Side-chain substitutions in a minibinder against a GIY-YIG nuclease family protein

The target, a GIY-YIG nuclease family protein from Chloroflexota: MSAYCYIVECIDGSFYTGWTTDPQRRLKQHNAGSGARYTRARCPVQLVYVEVQPNRSMAMKREKTIKKLSHAQKQALADEKKISDGGDVSESIS

The starting 83-residue minibinder: QRVLETKNYTLRLVEVNGRWLVAVESDKRIAEASASKETAEEIFNEFVANDHLRDYTAEEMEGPLEAIALDEGLPFTVIPKPQ

Predicted starting complex, target first:
Amino acid sequence: MSAYCYIVECIDGSFYTGWTTDPQRRLKQHNAGSGARYTRARCPVQLVYVEVQPNRSMAMKREKTIKKLSHAQKQALADEKKISDGGDVSESIS
Amino acid sequence: QRVLETKNYTLRLVEVNGRWLVAVESDKRIAEASASKETAEEIFNEFVANDHLRDYTAEEMEGPLEAIALDEGLPFTVIPKPQ
Repeated sequence: MSAYCYIVECIDGSFYTGWTTDPQRRLKQHNAGSGARYTRARCPVQLVYVEVQPNRSMAMKREKTIKKLSHAQKQALADEKKISDGGDVSESIS
Repeated sequence: QRVLETKNYTLRLVEVNGRWLVAVESDKRIAEASASKETAEEIFNEFVANDHLRDYTAEEMEGPLEAIALDEGLPFTVIPKPQ
């Protein structure tokens, strides 16, 4: 079963990193005010980065790595994702 | 209850009034998700099986617990401890 690591950009410009088995559902949860504690105070949020992981264990490990990145480093991941995926994340957010 | 003690946090599986909790406890706070017995046992067992989580700080470990709670639609609460 696949899992996903993702980054959302919050209304204040900060990034929140998470993992989930369903990024589309998780984005709806965040924007409905039913998401994580951090994002509930900072919605609406925009999904700016998604990557697949083979399972939940690996997603947890990758989430920890991404969470430790600086704001600039997370922005670089989001920029690389848009270039690599041809704007796939942008279409999901619009 | 079942307990996994790590350097930075204690992971607990406890029953309270027929409800089951998976909790990440530190000296500063307790983060907990509430579930059926079967679901709480599965979450606890998954965390125990993932050796890399043992090196997490308490704050870092709250992330995986919160993420599972959101995926499963489980109540999730963080309770600060008195200083």

The target site combines a helical surface bearing Arg56, Ser57, Met60, Lys61 and Lys64 with a neighboring patch formed by Trp19, Thr20, Thr21, Arg25, Arg26, Gln29 and Gly35. It is rich in positive charge, with exposed nonpolar surface at Trp19 and Met60. The binder meets it mainly through three helices and their connecting loops.

All structures and outcomes here come from computation, with no affinity measured. Each variant is built from, and compared with, the best design so far, called the working design.

1. With Tyr56→Gln + Ile68→Tyr, the modelled interface deteriorates sharply. In the binder's third helix, Tyr68 keeps packing against target Trp19 and Arg56, reaches Met60 and adds a hydrogen bond to Arg56. However, the loop residue Gln56 lacks the tyrosine's hydrogen bond to the target Met60 backbone, and binder Glu60 loses its salt bridge to target Lys64. Either substitution could be responsible, and neither is kept.

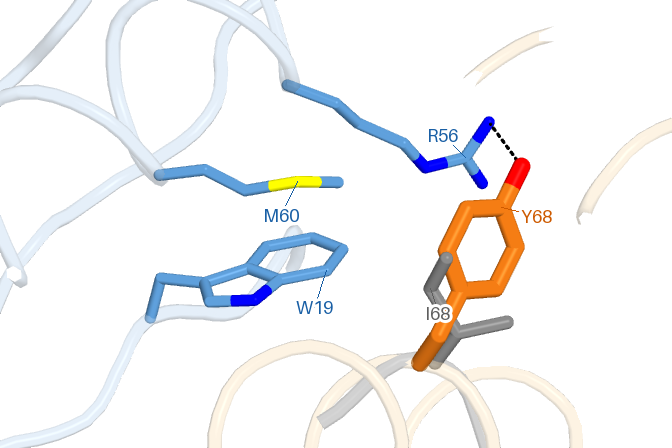
Ile68→Tyr beside target Trp19, Arg56 and Met60, with the old side chain gray, the new one orange and target residues blue. Throughout, dashed lines are the polar contacts of just the one model drawn; a bond that most other predictions lack is treated as absent in the text.

2. His52→Phe, in the second helix, is predicted to boost binding. Histidine hydrogen-bonds to the side chain and backbone of target Ser57 and packs against Met60 and Lys61. Phenylalanine gives up both bonds but lies against all three residues. A nonpolar ring probably suits this surface because it is less costly to remove from water. Phe52 enters the working design.

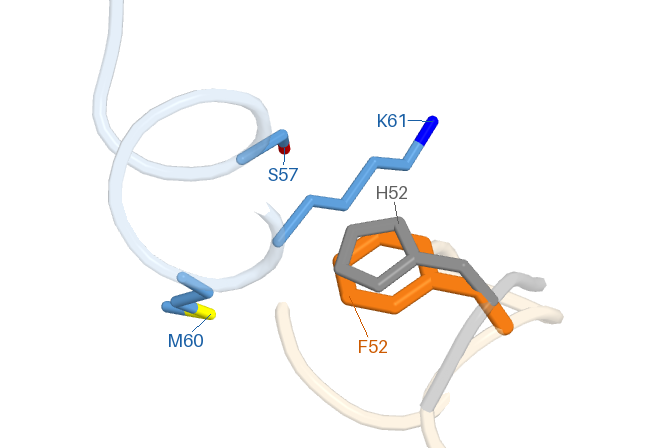
His52→Phe with target Ser57, Met60 and Lys61.

3. Pro64→Met + Ile68→Gln gives a much lower predicted affinity. Binder Met64 adds contact with target Trp19, while Gln68 trades packing against target Arg56 for a hydrogen bond. Binder Phe52 and Leu53 lose contact with target Ser57 and Met60, respectively. Poorer packing may explain the decline, though the two substitutions cannot be separated. Both are discarded.

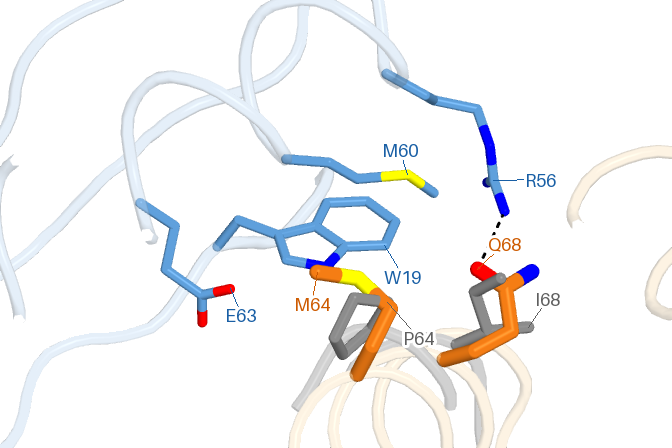
Pro64→Met + Ile68→Gln with target Trp19, Arg56, Met60 and Glu63.

4. Glu60→Phe is predicted to diminish binding greatly. The glutamate, in the third helix, forms salt bridges with target Lys64 and Lys68, whereas the variant cannot be placed reliably on the target. An uncharged ring presumably cannot replace this electrostatic pairing, and Glu60 stays.

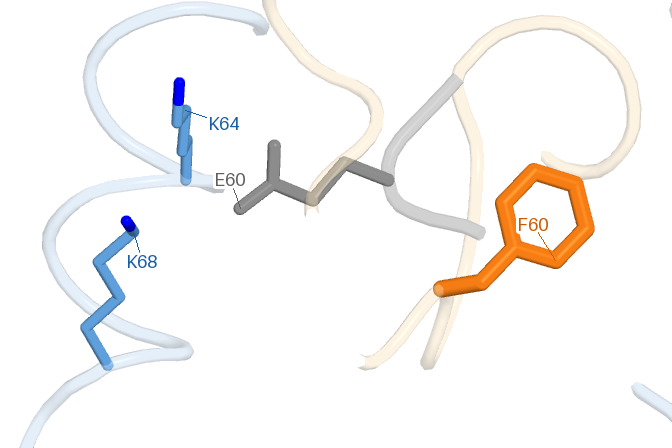
Glu60→Phe near target Lys64 and Lys68, with the variant superimposed on the earlier design's pose.

5. Asp55→Glu + Ala67→Asn leaves predicted affinity essentially unchanged. Binder position 55 makes no consistent contact with either side chain. Asn67, in the third helix, retains alanine's packing on target Trp19 and backbone hydrogen bond to Arg26, adding bonds to target Arg26 and Glu63. These may only repay the cost of taking an amide out of water. The pair is not adopted.

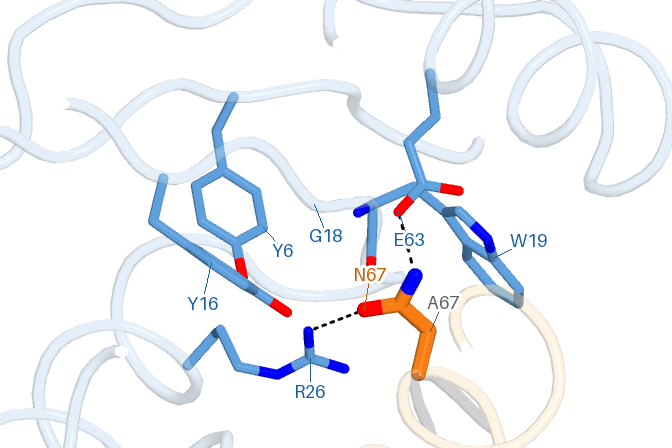
Ala67→Asn among target Tyr6, Tyr16, Gly18, Trp19, Arg26 and Glu63.

6. With Glu60→Asp + Asp71→Ser, predicted affinity is far lower, and no dependable binding arrangement emerges. Binder Asp71, in the third helix, ordinarily hydrogen-bonds to target Thr20 and Thr21 and forms salt bridges with Arg25 and Arg26. Serine removes that charge, while aspartate at binder position 60 shortens the reach toward the target lysines. Either loss could matter, and the original residues remain.

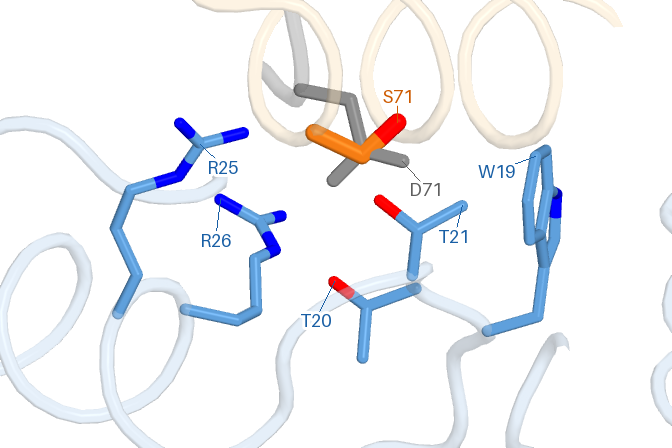
Asp71→Ser with target Trp19, Thr20, Thr21, Arg25 and Arg26.

7. Asn50→Gln, in the loop before the second helix, makes the modelled interface deteriorate markedly. Both amides hydrogen-bond to target Ser57, and the longer glutamine also packs against it. The contacts do not explain the result. Asn50 is retained.

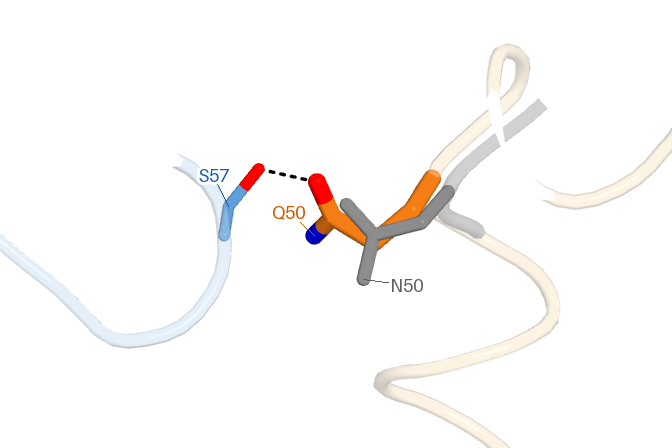
Asn50→Gln beside target Ser57.

8. Glu46→Leu + Leu70→Glu is predicted to diminish binding severely, leaving the binder's placement uncertain. The first substitution removes a salt bridge from the first helix to target Arg56. The second puts a charge in the third helix where leucine rests against target Arg26, Gly35 and Ala36. Both are plausible liabilities, and neither is carried forward.

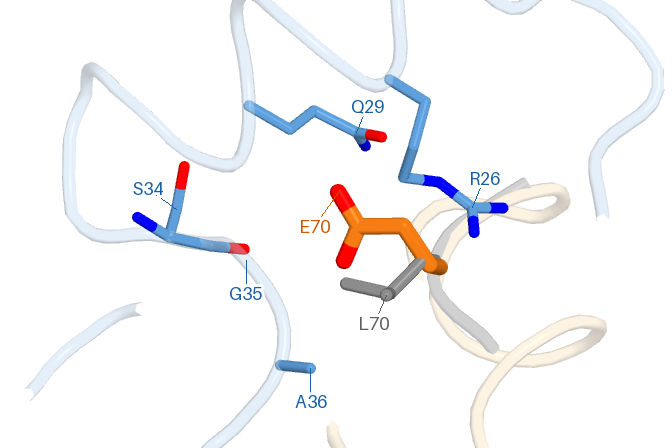
Leu70→Glu near target Arg26, Gln29, Ser34, Gly35 and Ala36, with the variant overlaid on the earlier design's pose.

9. On Ala67→Glu, the modelled interface deteriorates substantially. The glutamate gains a salt bridge to target Arg26 and a hydrogen bond to Tyr16, but also approaches target Glu63. Binder Phe52, Leu53 and Glu60 each lose a packing contact. Since the variant containing neutral Asn67 is tolerated, repulsion from Glu63 or the extra length is a likely cause. The working design is unchanged.

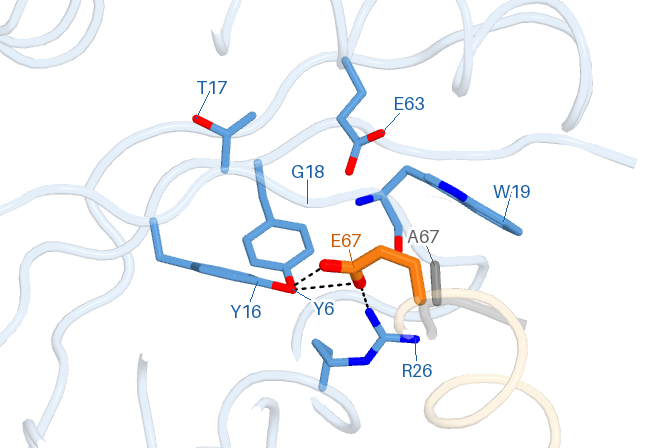
Ala67→Glu among target Tyr6, Tyr16, Thr17, Gly18, Trp19, Arg26 and Glu63.

10. Ala67→Gly gives a higher predicted affinity. Glycine loses the packing against target Trp19 but keeps the backbone hydrogen bond to Arg26. Nearby, the backbone of binder Gly63 now bonds to target Trp19, Glu66 bonds to target Tyr16, and Ile68 reaches target Met60, although a few other contacts lapse. Glycine usually destabilizes helices, but here removing the methyl group seems to let the helix settle more favorably. Gly67 joins the working design.

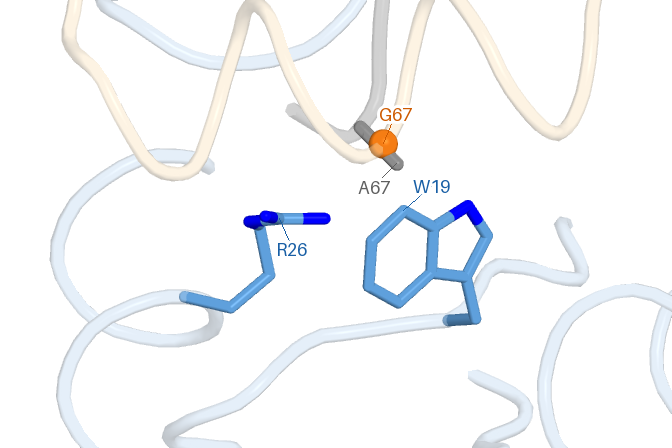
Ala67→Gly with target Trp19 and Arg26.

11. After Gly63→His, predicted affinity is much lower. The histidine packs against target Arg37, but the backbone hydrogen bond to Trp19 disappears. Despite new contacts elsewhere, binder Tyr56 and Pro64 lose their interactions with target Met60, and Glu60 its salt bridge to target Lys68. The added bulk in the third helix appears to shift the binder, so Gly63 stays.

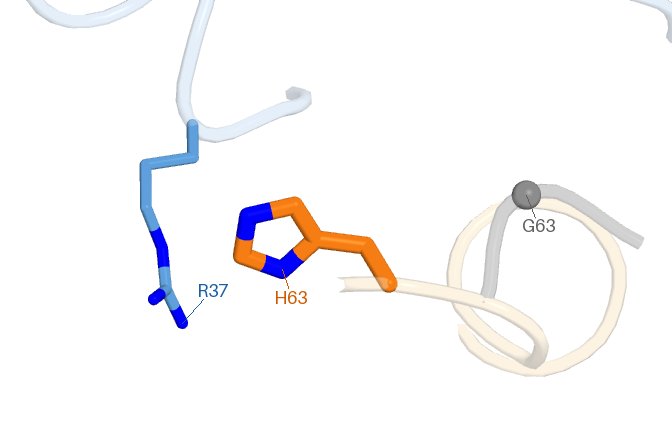
Gly63→His beside target Arg37, with the old binder superimposed on the new pose.

12. Phe52→Ile + Glu66→Phe is predicted to diminish binding considerably. Binder Ile52 touches only target Lys61, whereas the ring also covers Ser57 and Met60. Binder Phe66 still packs on target Ala36 but cannot hydrogen-bond to Tyr16. Reduced coverage at position 52 is a reasonable suspect, though it is not tested alone. The pair is dropped.

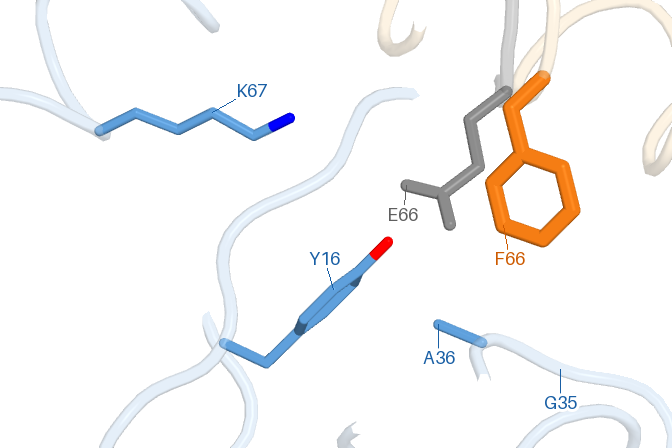
Glu66→Phe with target Tyr16, Gly35, Ala36 and Lys67.

13. With Glu66→Ile + Leu70→Gln, the modelled interface deteriorates. Binder Ile66 only grazes target Tyr16, losing glutamate's hydrogen bond and its contact with Ala36. Binder Gln70 gains a hydrogen bond to target Arg26 but no longer packs against Gly35 and Ala36. The new bond apparently fails to compensate for uncovering this loop, and neither substitution is kept.

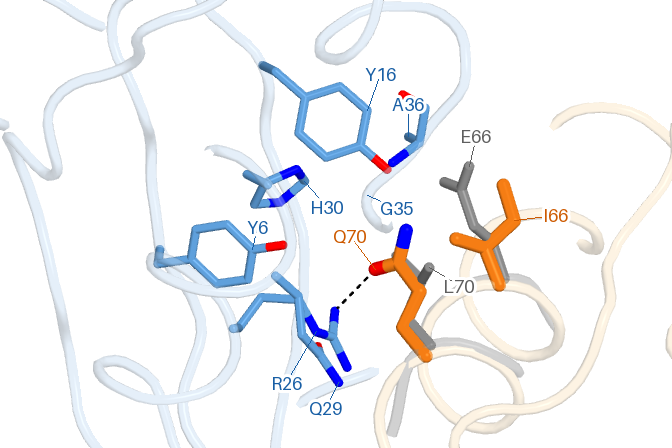
Glu66→Ile + Leu70→Gln with target Tyr6, Tyr16, Arg26, Gln29, His30, Gly35 and Ala36.

14. For Tyr56→Trp + Leu70→Phe, predicted affinity is far lower, and the model finds no convincing complex. Both side chains grow, one where tyrosine meets target Met60 and Lys64, the other where leucine fits against target Arg26, Gly35 and Ala36. Crowding at either site is possible. The working design stands.

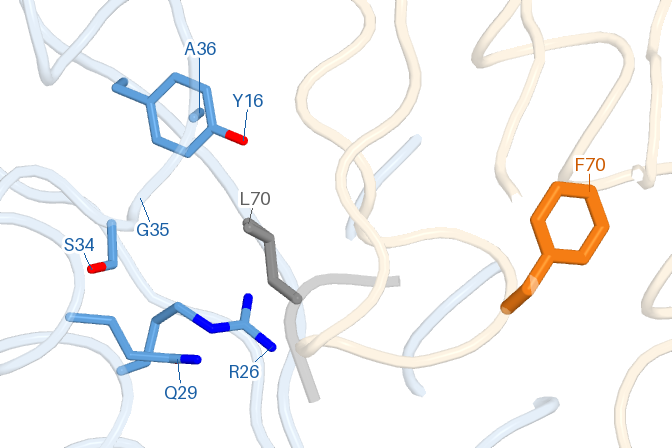
Leu70→Phe near target Tyr16, Arg26, Gln29, Ser34, Gly35 and Ala36, with the variant placed in the earlier design's pose.

15. Tyr56→Trp alone leaves the modelled interface about as good as before. Tryptophan loses the hydrogen bond to the target Met60 backbone but packs across Met60, Lys61 and Lys64, while binder Phe52 and Ile68 each give up a contact. Its tolerance here points to Leu70→Phe, alone or in combination, as the problem in variant 14. Tyr56 is retained.

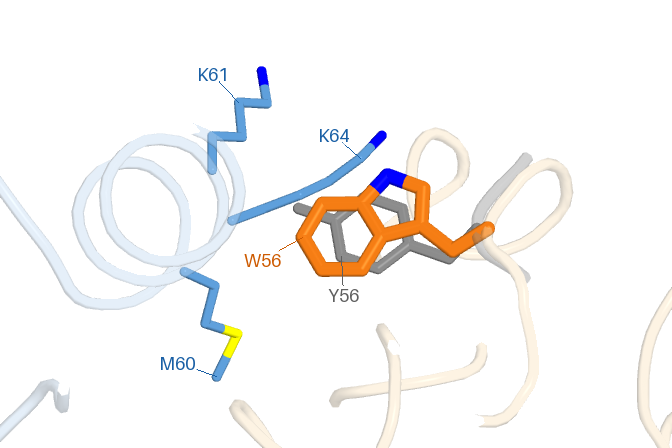
Tyr56→Trp with target Met60, Lys61 and Lys64.

16. With Pro64→Asn + Glu66→Asn, the modelled interface improves. Binder Asn64 preserves proline's packing on target Met60 and adds a hydrogen bond to Trp19. Asn66 loses the Tyr16 bond and merely brushes target Gly35. Binder Glu46 gains a hydrogen bond to target Ser57 and Leu53 regains target Met60, although Glu60 loses its bridge to target Lys68. The Trp19 bond is a plausible source of the gain, but its effect is not isolated. Both substitutions enter the working design.

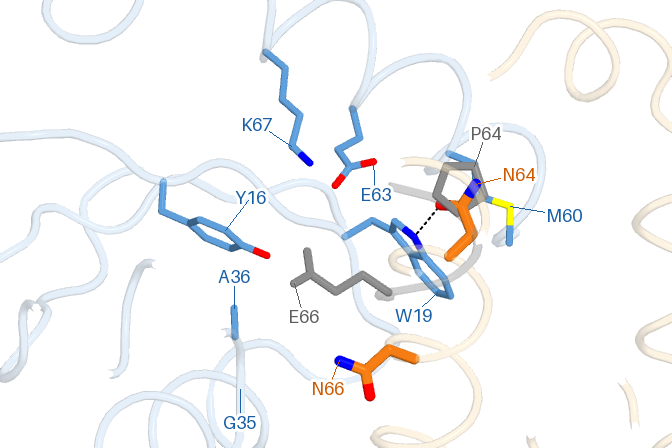
Pro64→Asn + Glu66→Asn with target Tyr16, Trp19, Gly35, Ala36, Met60, Glu63 and Lys67.

17. Asn66→Thr makes no appreciable difference to predicted affinity. The asparagine's faint contact with target Gly35 gives way to no persistent contact, suggesting that this side chain now contributes little. Asn66 remains.

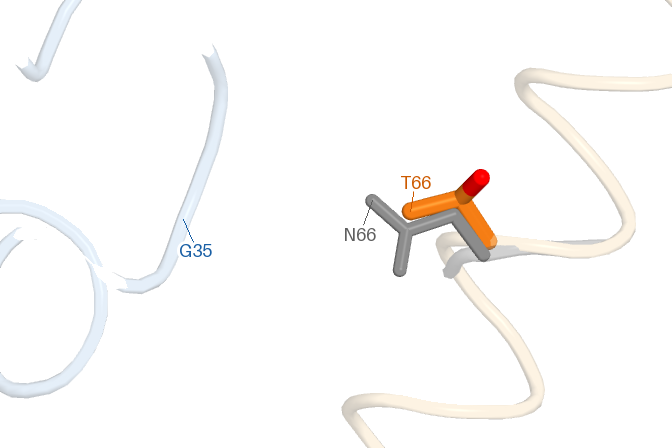
Asn66→Thr near target Gly35.

The best design is variant 16, which carries His52→Phe + Pro64→Asn + Glu66→Asn + Ala67→Gly. Its interface is confidently modelled, and its predicted affinity is far higher than that of the starting design.

The final sequence: QRVLETKNYTLRLVEVNGRWLVAVESDKRIAEASASKETAEEIFNEFVANDFLRDYTAEEMEGNLNGIALDEGLPFTVIPKPQ

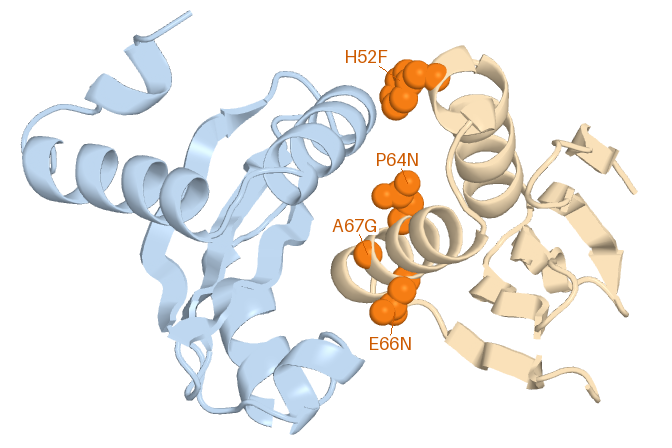
The final complex, with the target pale blue, the binder pale orange and side chains that differ from the start shown as orange spheres.

Against this target, the predictions favor a nonpolar center bordered by well-placed acids. Binder Phe47, Leu53 and Ile68 gather around target Met60, with Ile68 also meeting Trp19. Aromatic rings suit binder positions 52 and 56, and leucine suits position 70, against target Arg26, Gln29 and Gly35. Binder Glu46 and Glu72 pair with target Arg56, Glu60 with target Lys64, and Asp71 with target Arg25 and Arg26. Among these acids, only Glu60 is tested alone.

The predictions also favor compact residues near target Trp19, namely glycine at binder positions 63 and 67 and, with less certainty, asparagine at 64. Binder Asn50 is preferred over glutamine beside target Ser57, while position 66 accepts asparagine or threonine. The changes to avoid are bulk at binder position 63, glutamate at 67, loss of the acid at 60 and, on evidence from paired substitutions, replacement of Ile68, Leu70 or Asp71. Added hydrogen bonds or salt bridges do not reliably raise predicted affinity, particularly when surrounding packing is lost.